The target here was a DUF6508 domain-containing protein from Nitriliruptor, and the binder was a nanobody of 122 residues. Every structure and every outcome in what follows was computed, not measured, so any of the predicted effects on binding could be mistaken.

The target's sequence was: MSETIAGNTGYLGYTGGWAPVCALIEPLERDEPDAIQRLLREAHRSGLVTSFDWPTWMTGRGRELSGHPEQIAGATLEECRRLLVAHVRRDRFVTGHLRAMIDGGEVPTILRRAAELTGNA

The starting nanobody's sequence was: QVQLVESGGGSAQPGGSLRLSCAVSGSIFGLLAMGWFRQAPGKQRELVARIEVAFGTTNYADSVKGRFTISRDNGWNTVYLQSNSLKPEDSAVYYCNVRGESRGDGDEYNYWGQGTQVTVSS

Predicted structure:
Amino acid sequence: MSETIAGNTGYLGYTGGWAPVCALIEPLERDEPDAIQRLLREAHRSGLVTSFDWPTWMTGRGRELSGHPEQIAGATLEECRRLLVAHVRRDRFVTGHLRAMIDGGEVPTILRRAAELTGNA
Amino acid sequence: QVQLVESGGGSAQPGGSLRLSCAVSGSIFGLLAMGWFRQAPGKQRELVARIEVAFGTTNYADSVKGRFTISRDNGWNTVYLQSNSLKPEDSAVYYCNVRGESRGDGDEYNYWGQGTQVTVSS
């Protein structure tokens, strides 16, 4: 049974949610052509990439999650969103950051957790 | 309004030390990094040291590695450059830089200090 995306209020007319982003786990791990660009497009289109003070967040809760897959495995959906956004945003000023986070397993771990929480596993 | 005030510049002998400070006033949303650049006469401005807020990563110019150390206070209100083993080629105007991400579309912005002169006599 699919679960409603947690915390999404006022989503009339929006149906994408996490599903299109989570579908990219295997394409990203296989390093398919344009997989990262597809991730960026779908994350923005799904409304997941929103403005917040992600650098400050990464000095606190984000630090407890990043680099700790066991902590990400217990994260909330909003924490998954925030951590994904932090990596997406950092990639804009650190060349190769998203590729590194995919190769190291962190982005796939975030997306697998989000898939569990949203019934897209 | 964000304002940056550098201090700690001045003259030193070769092998000496100076500690530069940059006090940041105002709130900065999306603070990405703080750092120091320098510019000697007739040269382009160059990165000296940078510290990234989110991940704590530091970057140094090769010419200062092992001699200069960037640091900050816990609140990110002040960034420091401890400049040891100074050489005449370190003589320059040193600029504090704060780099951030704007709200909304995430465009980047930069704030610069007025600069502080460091002079290492030969």

The site on the target combined a greasy patch with a strongly positive one. W54, P55, M58 and F93 supplied the grease, R89, R90 and R92 the charge, and a loop through S51, F52 and D53 ran along the edge. In the starting model, the binder's CDR1 sat on that loop and on W54 and F93. Its CDR2 covered P55, M58 and R90, with E52 paired to R90. Its CDR3 brought E101 and D107 to the arginines.

The first design carried two CDR2 mutations, E52P and A54D. As a result of E52P and A54D, affinity toward the target was predicted to be lost, by a wide margin. E52 had paired its negative charge with the target's R90 and rested against F93, while A54 had nestled among W54, P55 and M58. The model found no reliable placement for the new side chains. Proline has no charge to offer R90, and aspartate puts a charge among greasy residues, which probably hurt. The best design so far was still the starting one.

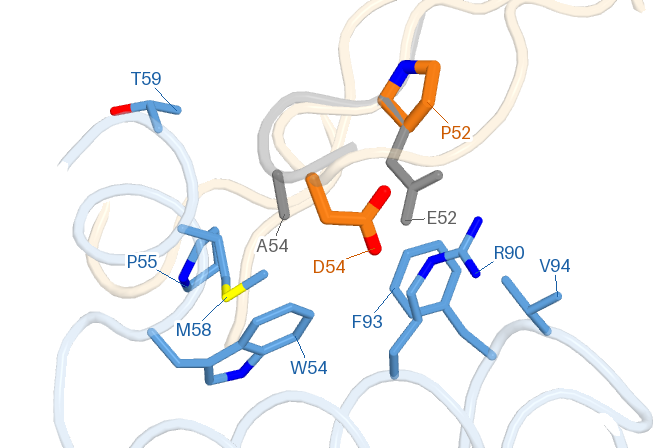
E52P and A54D laid onto the earlier design's pose, with the old side chains in gray, the new ones in orange and target residues including W54, P55, M58 and R90 in blue. Throughout, dashed lines are the polar contacts of just the one model drawn; the text counts only contacts that most of the models share.

Next came F55N in CDR2 with E101D in CDR3. F55N and E101D, when placed in the best design so far, were predicted to shift binding to the target unfavorably, and strongly. F55 had lain against the target's M58, H87 and R90, and E101 had bridged to R89 and R92 while hydrogen-bonding to W54. Again the modelled pose could not be trusted. Asparagine is small and polar, so it likely gave up the broad contact of the phenylalanine; aspartate kept the charge of E101 on a shorter side chain. The starting design stayed in place.

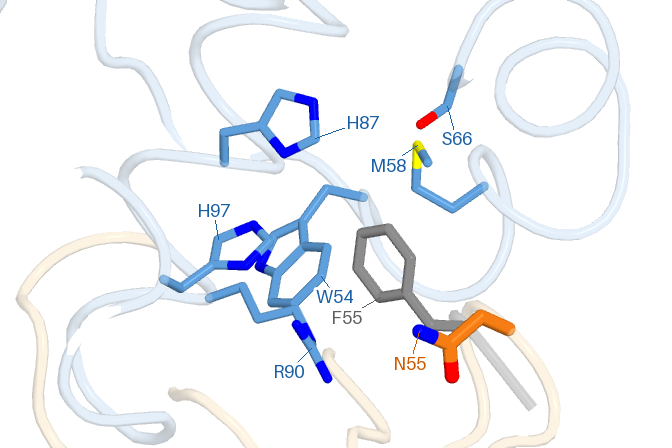
F55N laid onto the earlier design's pose, near target residues M58, H87 and R90.

The third design changed two CDR1 positions, I28L and A33L. The binder with I28L and A33L was predicted to bind the target more avidly than the best design so far. Residue 28 had no steady contact before or after. A33 had none either, but L33 came lightly against the target's F93, and a larger greasy side chain there may have helped. Elsewhere D105 gained a salt bridge with R89, while R99 lost its packing on F93 and two CDR3 backbone hydrogen bonds disappeared. This pair was carried forward.

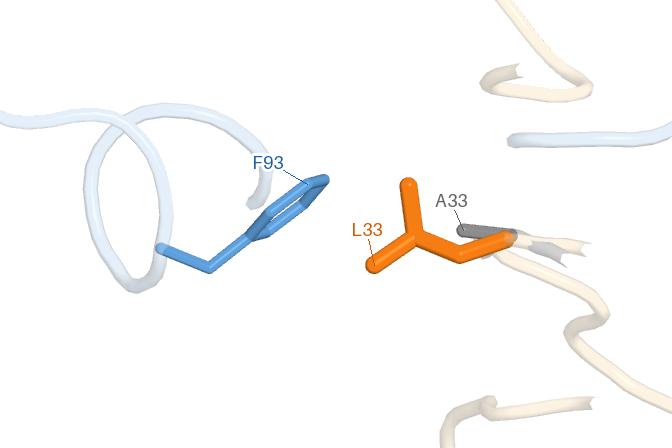
A33L beside the target's F93.

On that background came L33D with E52S. L33D and E52S were predicted to make binding much weaker. L33 had been touching F93, and E52 had been holding R90; neither replacement settled into a dependable pose. Aspartate is a poor match for the aromatic F93, and serine has no charge for R90, so both changes plausibly cost something. The best design so far was unchanged.

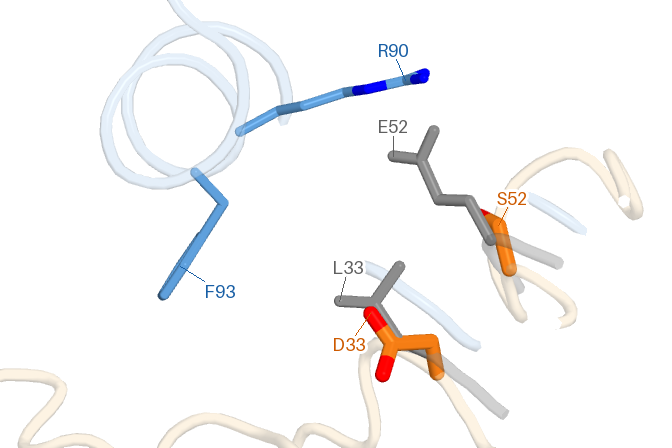
L33D and E52S near target residues F93 and R90.

Then G30K in CDR1 was paired with V53H in CDR2. It was the G30K and V53H variant whose binding to the target was assessed here, and that binding was predicted to be weaker than that of the best design so far. On paper the new side chains did more: K30 hydrogen-bonded to the target's S51 and lay on F52, D53 and P55, and H53 packed on P55, T56 and T59. But G30's backbone hydrogen bond to D53 went, as did F29's packing on F52 and D53 and the E101 salt bridge with R89. Those losses may have outweighed the gains. The pair was dropped.

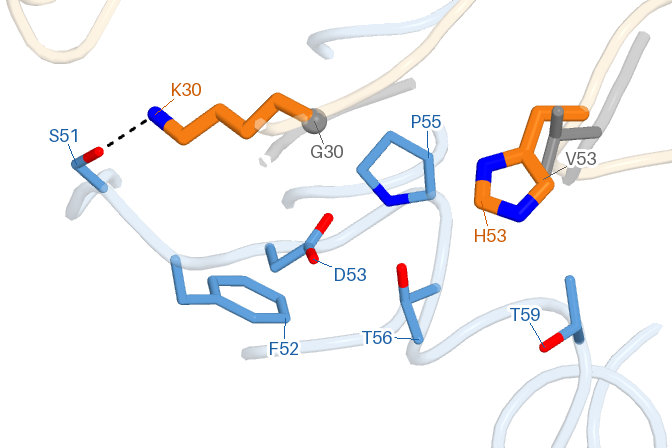
G30K and V53H among target residues S51, F52, D53, P55 and T59.

L31F and F55W came next, both swaps to bulkier aromatics. As a result of L31F and F55W, affinity toward the target was predicted to be lost, again by a wide margin. L31 had only brushed D53 and P55, while F55 had been well packed on M58, H87 and R90. No trustworthy pose emerged. One guess is that the extra bulk was hard to accommodate, though the model doesn't say at which position. The best design so far held.

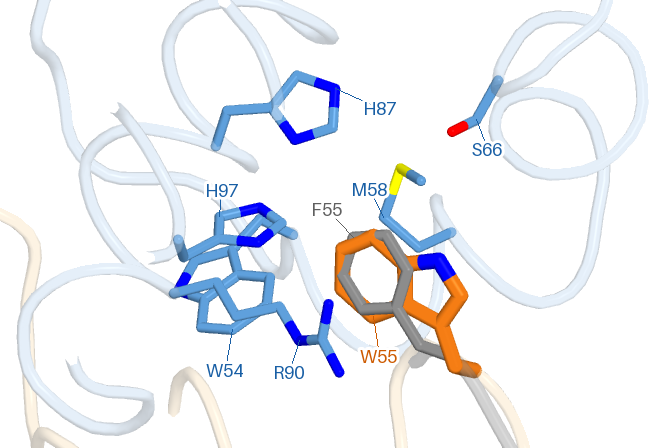
F55W near target residues M58, H87 and R90.

F55 was changed once more, as F55L, together with T57Y. F55L and T57Y, when placed in the best design so far, were predicted to shift binding to the target unfavorably, and strongly. L55 kept its contact with R90 but lost M58 and H87. Y57 packed on R90, where T57 had made only slight contact. Leucine is greasy but lacks the flat aromatic ring, and that smaller surface may explain the lost contacts. This pair was not kept.

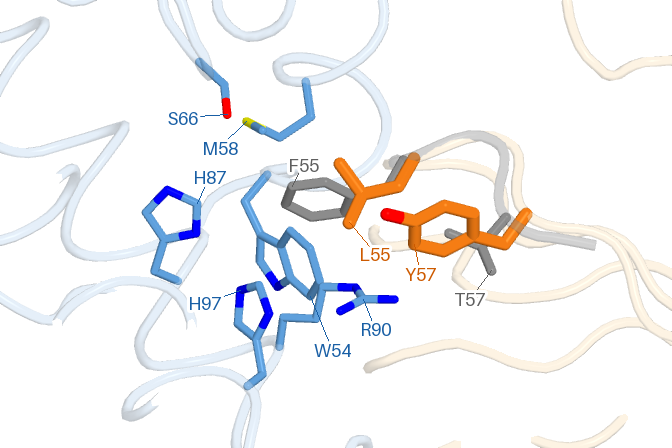
F55L and T57Y near target residues M58, H87 and R90.

The following design held L31I in CDR1 and G100K in CDR3. The binder with L31I and G100K was predicted to bind the target more avidly than the best design so far. The mutated residues themselves explain little: I31 just grazed P55, and position 100 had no steady contact before or after. Around them, L33 now packed firmly on F93 and G106 regained a backbone hydrogen bond to R92, while F55 lost H87 and D105 lost its bridge to R89. Both mutations were carried forward.

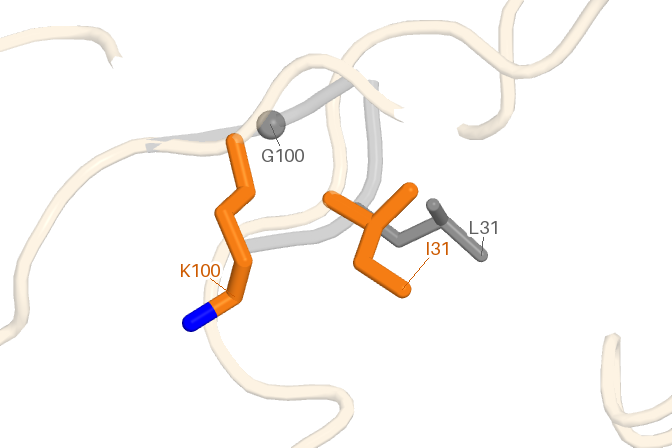
L31I and G100K, with no target residue close enough to be drawn.

On this new background came E52D and G106Y. E52D and G106Y were predicted to make binding much weaker. D52 kept the salt bridge with R90 but, being shorter, no longer packed on R90 and F93. Y106 actually gained contacts, packing on T50, S51 and R89, with backbone hydrogen bonds to R89 and R92. E101, though, lost its packing on W54. More contact at 106 evidently did not rescue the pair, and it was set aside.

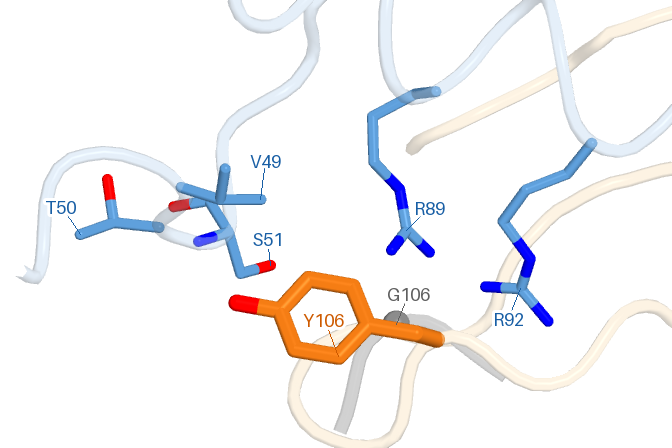
G106Y among target residues T50, S51, R89 and R92.

Then F29I in CDR1 went in with G104S in CDR3. It was the F29I and G104S variant whose binding to the target was assessed here, and that binding was predicted to be far weaker than that of the best design so far. F29 had packed on F52 and D53; I29 kept only D53, perhaps because it has no aromatic ring to set against F52. S104 lost a faint contact with S51, and E101 again came away from W54. The best design so far stood.

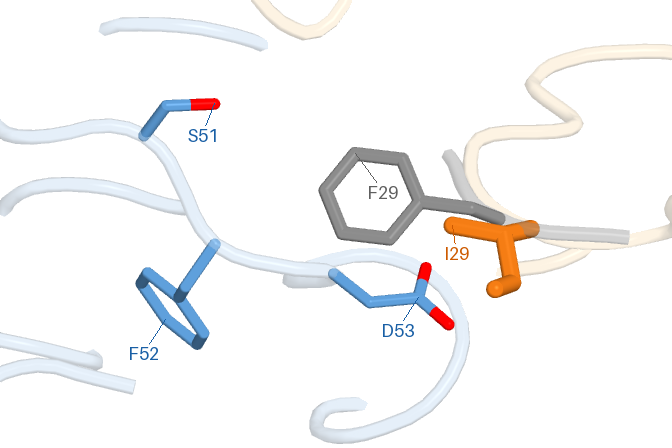
F29I near target residues F52 and D53.

T57I and G106P followed. As a result of T57I and G106P, affinity toward the target was predicted to be lost, by a wide margin. Residue 57 touched R90 only lightly either way. At 106, the backbone hydrogen bond to R92 vanished, and so did R103's to S51. Proline is rigid, which may have disturbed this stretch of CDR3. Neither mutation was retained.

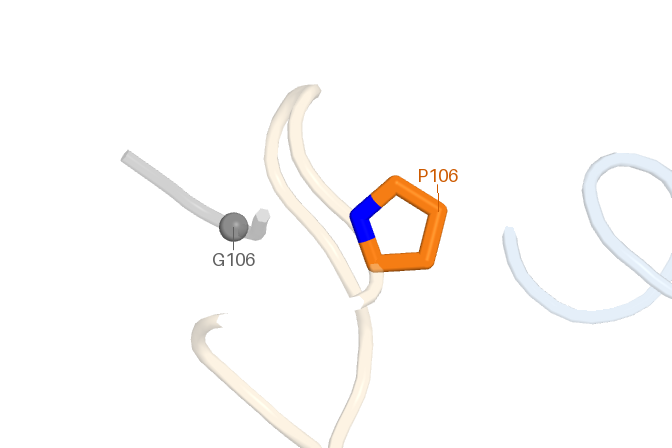
G106P, with the old binder laid onto the new pose and no target residue close enough to be drawn.

E52D returned, this time beside L32Y in CDR1. L32Y and E52D, when placed in the best design so far, were predicted to shift binding to the target unfavorably. Y32 still packed on W54 and F93 and added P55. D52 kept its bridge to R90 but lost its packing, as before, and its shorter reach is a plausible part of the cost. E101 gained a hydrogen bond to S51 and lost its packing on W54. The pair was left out.

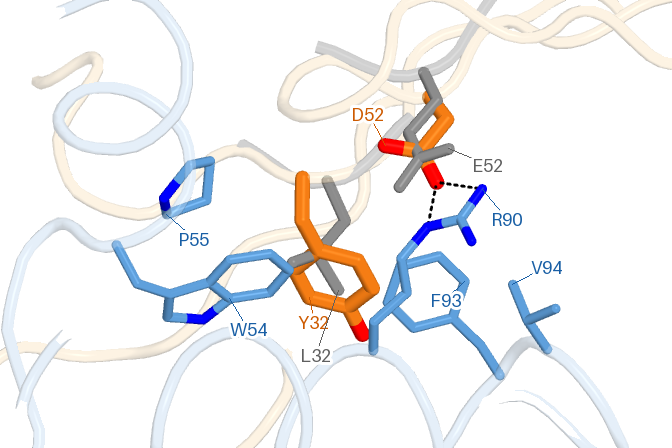
L32Y and E52D near target residues W54, P55, R90 and F93.

Next, two side chains were trimmed, with L33A and A54G. The binder with L33A and A54G was predicted to bind the target less avidly than the best design so far. A33 let go of F93, and G54 only skimmed P55, M58 and T59 where A54 had packed. F55 picked up W54, H87 and H97, yet the loss of greasy surface probably mattered more. The best design so far remained.

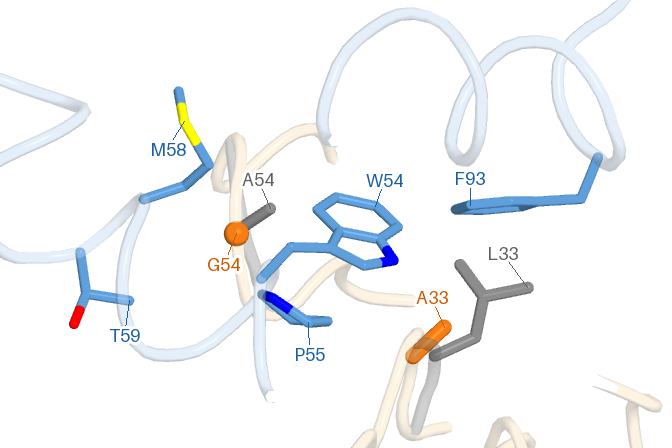
L33A and A54G near target residues W54, P55, M58 and F93.

G30N and L33I were tried together after that. G30N and L33I were predicted to make binding weaker. N30 kept the backbone hydrogen bond to D53, and its side chain added one to the backbone of W54. I33 still packed on F93. E101 lost its packing on W54, but the contacts as a whole don't clearly explain the result. Neither change was adopted.

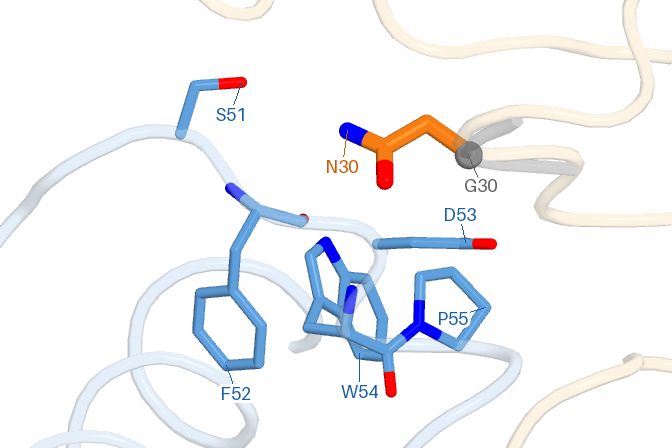
G30N among target residues F52, D53 and W54.

Then came L33F with E52Y. It was the L33F and E52Y variant whose binding to the target was assessed here, and that binding was predicted to be far weaker than that of the best design so far. L33 had packed on F93 and E52 had bridged to R90; the new pair gave no believable pose. Tyrosine carries no negative charge for R90, which likely counted against it. The best design so far was left as it stood.

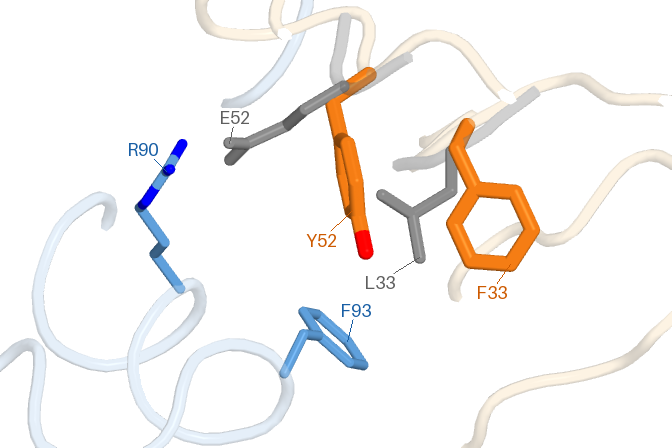
L33F and E52Y near target residues F93 and R90.

That closed the series. The overall best was the starting nanobody with I28L, L31I, A33L and G100K, and it was predicted to bind far more strongly than the start.

The final nanobody's sequence was: QVQLVESGGGSAQPGGSLRLSCAVSGSLFGILLMGWFRQAPGKQRELVARIEVAFGTTNYADSVKGRFTISRDNGWNTVYLQSNSLKPEDSAVYYCNVRKESRGDGDEYNYWGQGTQVTVSS

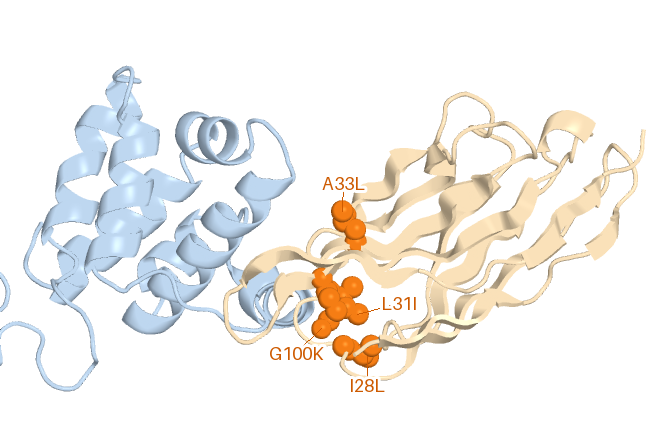
The whole final complex, with the target in pale blue, the binder in pale orange and the side chains that differ from the start as orange spheres.

So what did this target want from a binder? The predictions favored a negative charge at 52 and 101, facing the arginines, and glutamate in particular: aspartate appeared at both positions, always in a losing pair. They favored phenylalanine at 55, since asparagine, leucine and tryptophan all sat in designs that fell far behind, and phenylalanine at 29, against F52. At 33 they favored leucine, packed on F93; alanine, isoleucine, phenylalanine and aspartate all came in weaker pairs. Small residues looked best at 30, 54 and 106, though glycine at 54 may be too small. The things to avoid were losing the charge at 52, placing a charge against the greasy patch, and counting new contacts as proof of gain. Because every design changed two residues at once, each of these lessons is a lean, not a proof, and how much I28L, L31I or G100K contributed individually remains open.